# Side-chain swaps in a nanobody against a bacterial orphan protein

Target, a bacterial orphan protein: MQIKLPLAEEKKLTVLSRIEPGCLGPEGIKHVAAFCEFAQKQLSSLDSDFVHWQLSPRHDKNQAEMQYQLSNKTLSYQQAERYLALFDQSLDTFESHLHEQLAQLIDQYLGQ

Starting nanobody, numbered sequentially along the chain: EVQLVESGGGLVQAGGSLRLSCVASGIDISNNFLAWYRQPPGNERDWVATIGPYYSRYADSVKGRFTVSRDNAKNTLYLQMNSLEPEDTATYYCWDASYEIWGQGTLVTVSS

Predicted starting complex, target first:
């Protein structure tokens, strides 16, 4: 039996993507919060049947760039892989697609 | 001491190629956002290309002709410049986002 979509909000995967300020250039620290708000709005329809996006600045190199949560609990890498497999996705493919979208959004944000 | 040192600049005829290097010392660049900028004579510094851990971005004026890359074992950033045009004449600078430092620049002159 196929999983019925869209999932209830509490069953959606929360994907936290932390954005390095330097991806926006030398003045990136001044703009990264606004970029995250812009990017989160643009991503809001992507995989929205099972994903809830959260974009925030990465201010500390010890913070992971990607973090996955379900019902407010942080998932391991293997748990996130299993969840995404229910939607016929691998973690690698999922992250590659997000990174391609982020590069395009950076170009749009910077007018490049 | 923390520094970036560019090299590989020189005089080249239009249509030619050059490969620029940016060697980092005192820092590890392996997962940083790094960029190339160029300053044409009498002009402001313009963005050329950026490489992050997962993707690269290029200014429209260099897409298809320039390639940015990184060799983590040598702690070195590269810019391969093909099909050079006189308009590519500039001092080329590398920049590291995590440490917010610039190299000293290397001059590229493209003659017609």
């Amino acid at each position: 039996m196929q999983i019925k979509l869209p999932l209830a909000e509490e069953k959606k995967l929360t994907v936290l993507s932390r954005i390095e300020p330097g991806c926006l250039g030398p003045e990136g620290i001044k703009h990264v919060a606004a970029f995250c708000e812009f990017a989160q709005k643009q991503l809001s329809s992507l995989d929205s049947d099972f994903v809830h996006w959260q974009l925030s600045p990465r201010h500390d190199k010890n913070q992971a760039e990607m973090q996955y949560q379900l019902s407010n609990k942080t998932l391991s890498y293997q748990q996130a892989e299993r969840y995404l497999a229910l939607f016929d996705q691998s973690l690698d493919t999922f992250e590659s697609h997000l990174h391609e979208q982020l590069a395009q959004l950076i170009d749009q944000y910077l007018g490049q | 001491e923390v520094q970036l040192v560019e090299s590989g600049g020189g005089l080249v005829q239009a249509g030619g190629s050059l490969r620029l290097s940016c060697v980092a010392s005192g820092i590890d660049i392996s997962n940083n956002f790094l960029a190339w900028y160029r300053q044409p004579p009498g002009n402001e510094r313009d963005w050329v290309a950026t490489i992050g851990p997962y993707y690269s971005r290029y200014a429209d004026s260099v897409k298809g002709r320039f390639t940015v890359s990184r060799d983590n074992a040598k702690n070195t950033l590269y810019l391969q410049m093909n099909s050079l045009e006189p308009e590519d004449t500039a001092t080329y600078y590398c920049w590291d986002a995590s440490y917010e430092i610039w190299g000293q620049g290397t001059l590229v002159t493209v003659s017609s």

Every structure and binding outcome here comes from computation, not measurement.

## Mutant 1: R57L

Binder R57, in CDR2, rests on target helix residues A103 and I106, forms a salt bridge with D107 and hydrogen-bonds to Q112. With R57L, predicted association deteriorates sharply.

Leucine keeps the nonpolar contacts but makes neither polar one. Binder K63 picks up target D107, while binder Y54 loses its hydrogen bond to target E65. Arginine's charged tip probably matters beyond simple packing. The starting sequence remains the working design.

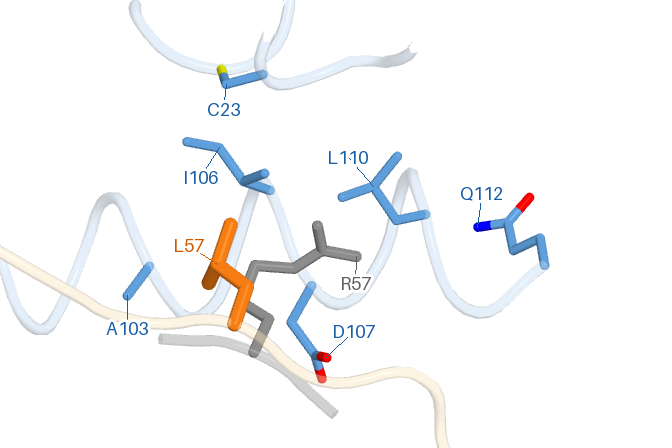
R57L, with the old side chain gray, the new one orange, and target C23, A103, I106, D107, L110 and Q112 blue. In every panel, a dashed line is a polar contact in that particular model; the description keeps to bonds found in a majority of the models.

## Mutant 2: F33G and Y55Q

Binder F33, in CDR1, lies against target E20, G22 and C23, while binder Y55, in CDR2, covers target H99, A103 and I106. The predicted outcome is a strongly destabilized complex.

No reliable pose emerges, so new contacts cannot be read. Removing both rings plausibly strips away too much packing, though neither swap can be blamed alone. Both are dropped.

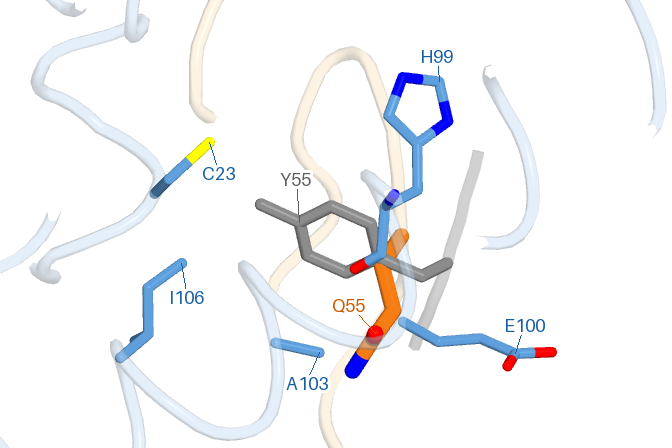
Y55Q with target C23, H99, E100, A103 and I106.

## Mutant 3: N31D and F33W

In the binder's CDR1, N31 has no lasting target contact, and F33 sits on target E20, G22 and C23. The pair is predicted to enhance affinity and enters the working design.

D31 also lacks a steady partner. W33 touches target E20 and C23 and hydrogen-bonds to E65, which loses its bond to binder Y54. Binder R57 gains a bond to the target's C23 backbone. The larger ring, with its NH donor, is a plausible explanation, but the swaps are not separated.

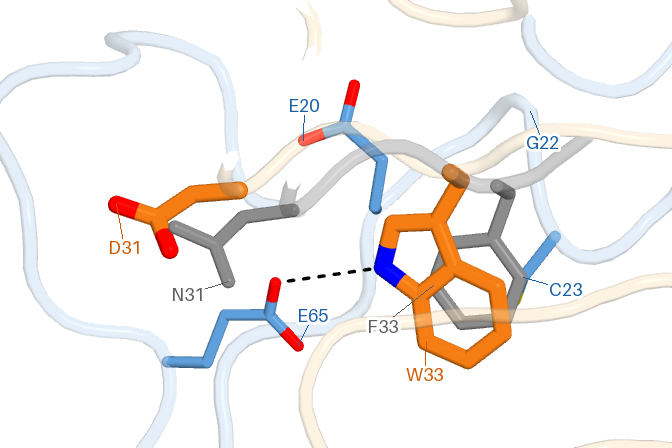
F33W and N31D with target E20, G22, C23 and E65.

## Mutant 4: Y55F and S98D

Binder Y55 now contacts target H99 and A103. Binder S98, in CDR3, touches target K61 and shares a backbone hydrogen bond with it. With both swaps, modelled association seems to hold, and neither is kept.

F55 additionally reaches target L102 and I106, but D98 puts a negative charge near target E20. The hydrogen bonds recently gained by binder W33 and R57 disappear. Better packing may be offset by repulsion.

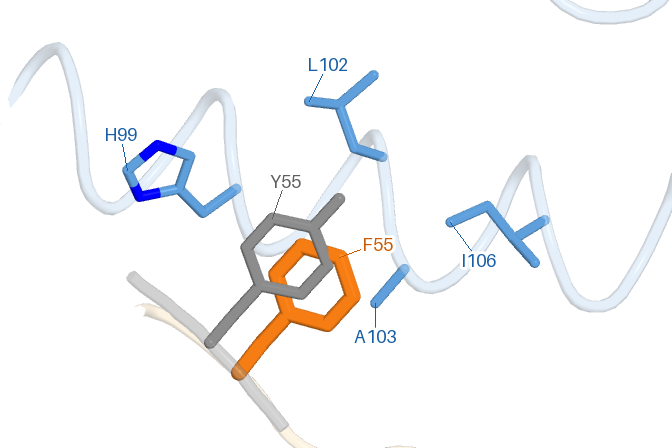
Y55F with target H99, L102, A103 and I106.

## Mutant 5: Y55F and A97G

Binder Y55 again starts on target H99 and A103, and binder A97, in CDR3, leans on target G22. The computed outcome is a more stable complex, so both swaps carry forward.

F55 spreads across target H99, L102, A103 and I106, a largely nonpolar patch that should suit a ring without a hydroxyl. G97 only grazes target G22, which binder W33 now touches. The same hydrogen bonds vanish as in mutant 4, so the difference could reflect adding G97, retaining S98, or both.

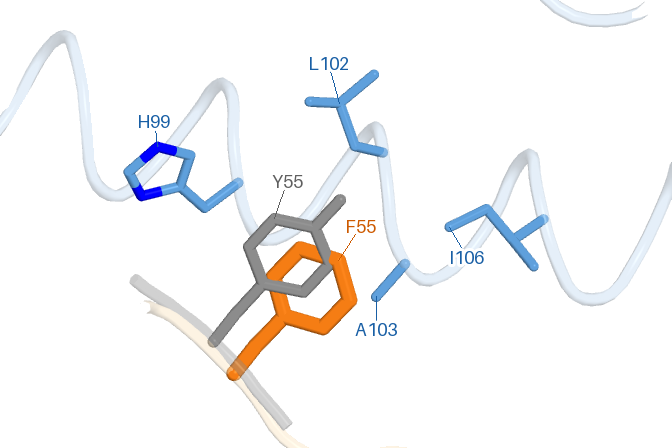
Y55F beside target H99, L102, A103 and I106.

## Mutant 6: Y54H

Binder Y54, in CDR2, lies against target E65 and H99 and hydrogen-bonds to E65. Y54H is predicted to be affinity-enhancing and joins the working design.

Histidine makes the same contacts, and binder R57 loses its bond to target Q112, so the contacts do not explain the gain. Perhaps a smaller polar ring fits better beside the glutamate.

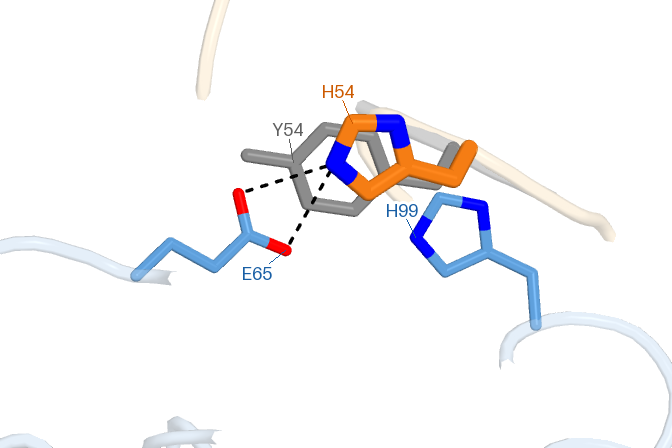
Y54H with target E65 and H99.

## Mutant 7: D31E

Binder D31 now has a backbone hydrogen bond with target K61. With D31E, predicted association stays about the same, and D31 remains.

E31 keeps both the bond and the negative charge. A backbone contact probably cares little about one extra methylene in the side chain.

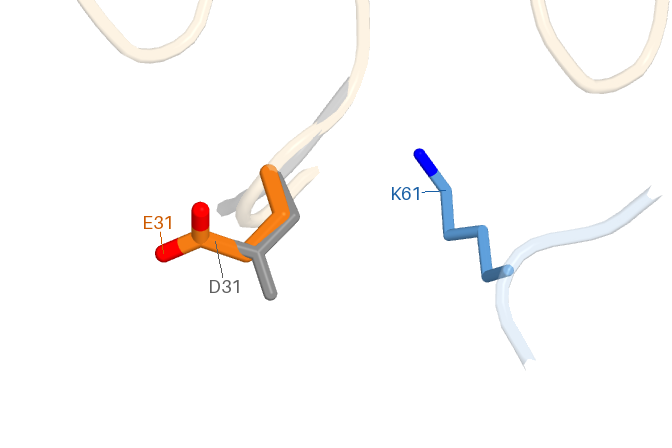
D31E with target K61.

## Mutant 8: N32T and R57K

Binder N32, in CDR1, only brushes target K61, whereas binder R57 lies on target A103 and I106 and pairs with D107. These swaps destabilize the modelled complex and are dropped.

T32 remains marginal. K57 keeps target I106 and the salt bridge, and gains a bond to Q112, but leaves A103. Positive charge alone may not replace arginine's broad, flat tip, although N32T could share the blame.

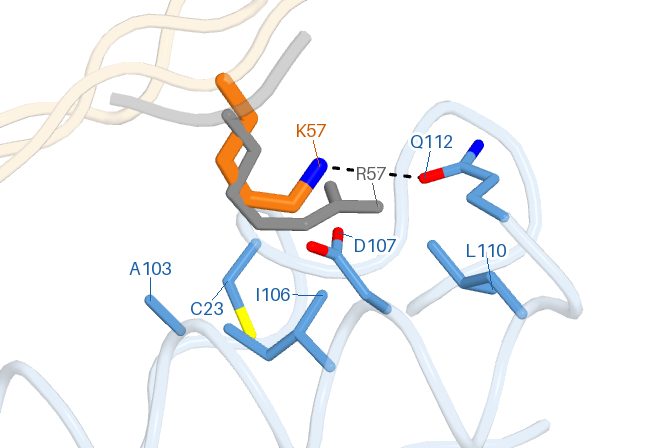
R57K with target A103, I106, D107 and Q112.

## Mutant 9: F55L and W95R

Binder F55 covers target H99, L102, A103 and I106. Binder W95, in CDR3, lies over target G22, G25 and P26. The prediction for this pair is a large loss of affinity, leaving the working design as it is.

L55 retains only target H99 and L102, and R95 scarcely reaches target P26. Binder W102 also leaves P26, and binder H54 loses its bond to target E65. Both patches probably prefer aromatic faces, but their shares of the loss are unknown.

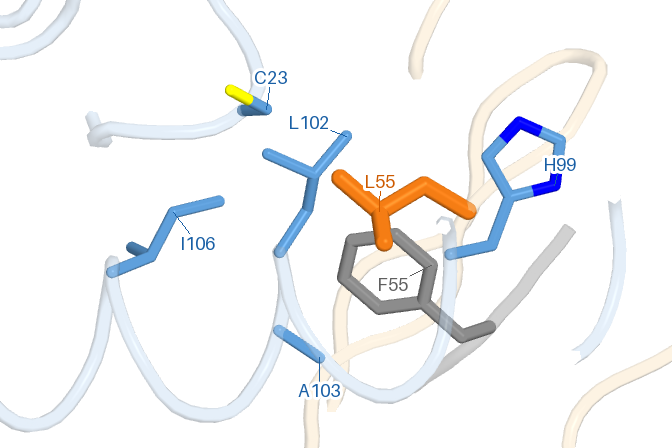
F55L with target C23, H99, L102, A103 and I106.

## Mutant 10: H54L

Binder H54 touches target H99 and E65, hydrogen-bonding to the latter. With H54L, computed association deteriorates, so histidine stays.

Leucine contacts target E65, M66 and H99 and makes a backbone bond with H99, but its side chain cannot hydrogen-bond. Binder W33 bonds to E65 instead, and binder D31 loses its bond to target K61. Extra packing seems a poor substitute for a polar ring here.

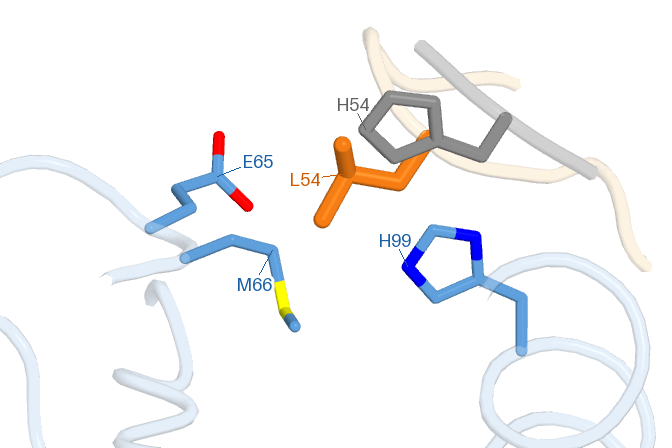
H54L with target E65, M66 and H99.

## Mutant 11: N32Y and F55L

Binder N32 grazes target K61, and binder F55 spans target H99, L102, A103 and I106. The predicted outcome is a much less stable complex, and neither swap is kept.

Y32 adds no real contact, while L55 loses target L102 and I106. The hydrogen bonds from binder D31 and H54 also go. Leucine again covers less of the helix, making it the likely culprit, though it is not tested alone.

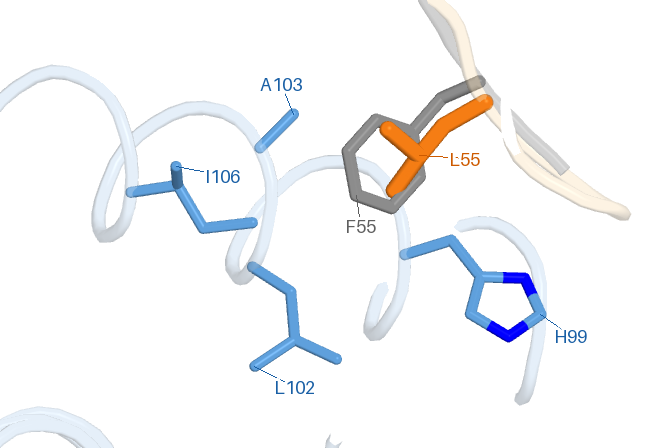
F55L with target H99, L102, A103 and I106.

## Mutant 12: W95F

Binder W95 rests on target G22, G25 and P26. W95F is predicted to be roughly affinity-neutral, and tryptophan stays.

F95 gives up target G22 but holds G25 and P26, while binder E100 gains a bond to the target's E27 backbone. A smaller aromatic face appears sufficient against this glycine-proline loop.

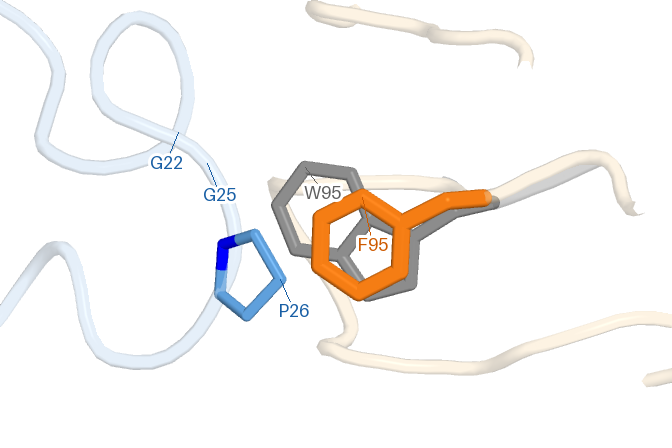
W95F with target G22, G25 and P26.

## Mutant 13: N32R and H54N

Binder N32 sits at the edge of target K61, and binder H54 engages target E65 and H99. With these swaps, predicted association falls steeply, and both are discarded.

R32 finds no steady partner, and N54 touches only target H99. Binder D31 loses its bond to target K61. Asparagine may be too short to reach E65, and arginine may be unwelcome near a lysine.

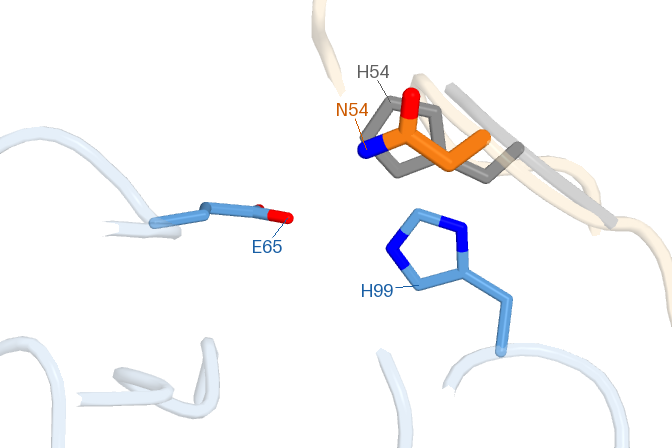
H54N with target E65 and H99.

## Mutant 14: N32D and H54R

Again binder N32 starts just touching target K61, with binder H54 on target E65 and H99. The computed outcome is a destabilized complex, so the working design stands.

Binder D32 forms a salt bridge with target K61, and binder D31 with target R58 and K61. Yet R54 keeps only target H99, missing E65 despite their opposite charges. The new salt bridges apparently cannot make up for histidine's fit.

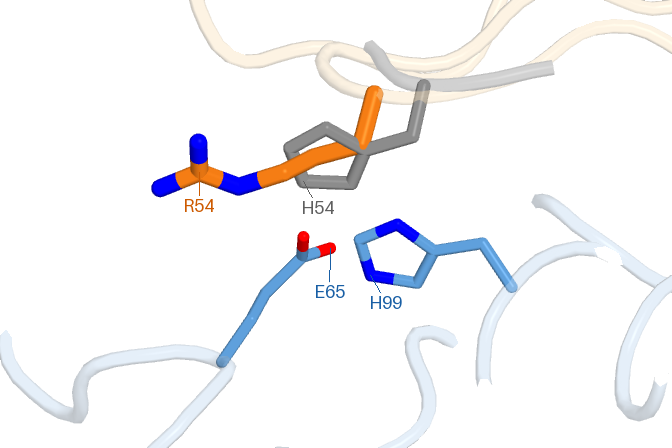
H54R with target E65 and H99.

## Mutant 15: D31E and N32D

Binder D31 has its backbone bond with target K61, which binder N32 only skims. The pair is predicted to be about neutral for affinity and is not adopted.

E31 keeps the bond, D32 forms its salt bridge, and binder S98 also bonds to target K61. Since D31E alone changes little, N32D seems neutral too, perhaps because water competes for these charges. That points to H54R as the liability in mutant 14.

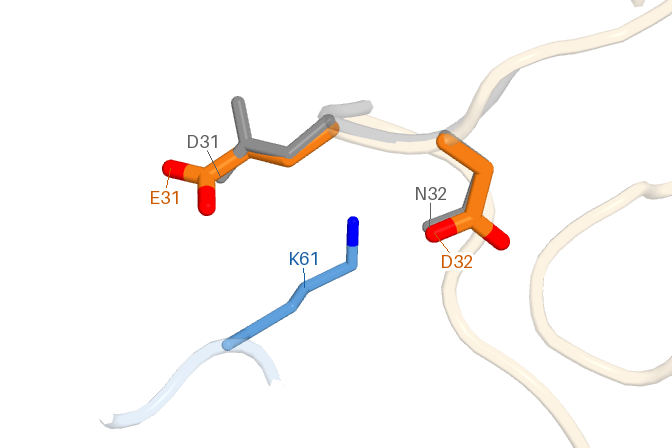
D31E and N32D with target K61.

## Mutant 16: D31P

Binder D31 meets the target through its backbone bond with K61. With D31P, modelled association deteriorates, and aspartate stays.

P31 has no lasting contact. Proline lacks a backbone NH and restricts loop shape, either of which could cost the bond.

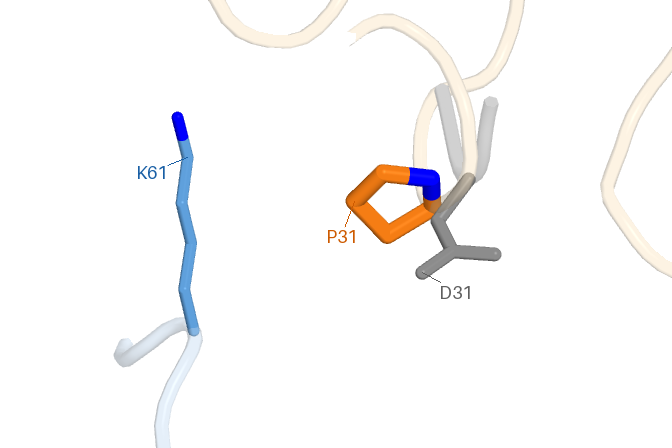
D31P with target K61.

## What this target wants

The best design is mutant 6, carrying N31D, F33W, Y54H, Y55F and A97G. It is predicted to bind far better than the start, with a confidently modelled interface.

Final nanobody: EVQLVESGGGLVQAGGSLRLSCVASGIDISDNWLAWYRQPPGNERDWVATIGPHFSRYADSVKGRFTVSRDNAKNTLYLQMNSLEPEDTATYYCWDGSYEIWGQGTLVTVSS

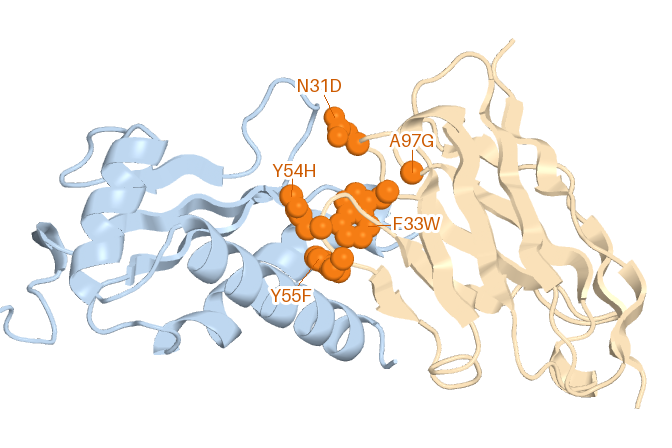
The final complex, with the target pale blue, the binder pale orange and the changed side chains as orange spheres.

The predictions favor aromatic packing supported by well-placed polar groups. Against the target helix from H99 to D107, they prefer phenylalanine at binder position 55 and arginine at 57, which combines packing with a salt bridge. Binder position 54 does best with histidine, hydrogen-bonded to target E65.

Across target E20 to P26, they favor tryptophan at binder position 33 and either tryptophan or phenylalanine at 95. The binder's framework contributes Y37 and W102 on target P26, and W47 on target Q112, though none of these is varied. Either acidic residue suits binder position 31, and extra salt bridges to target K61 bring no evident benefit.

The predictions argue against proline at binder position 31 and leucine at 54 or 57. Paired swaps also suggest avoiding non-aromatic residues at 33, 54, 55 and 95.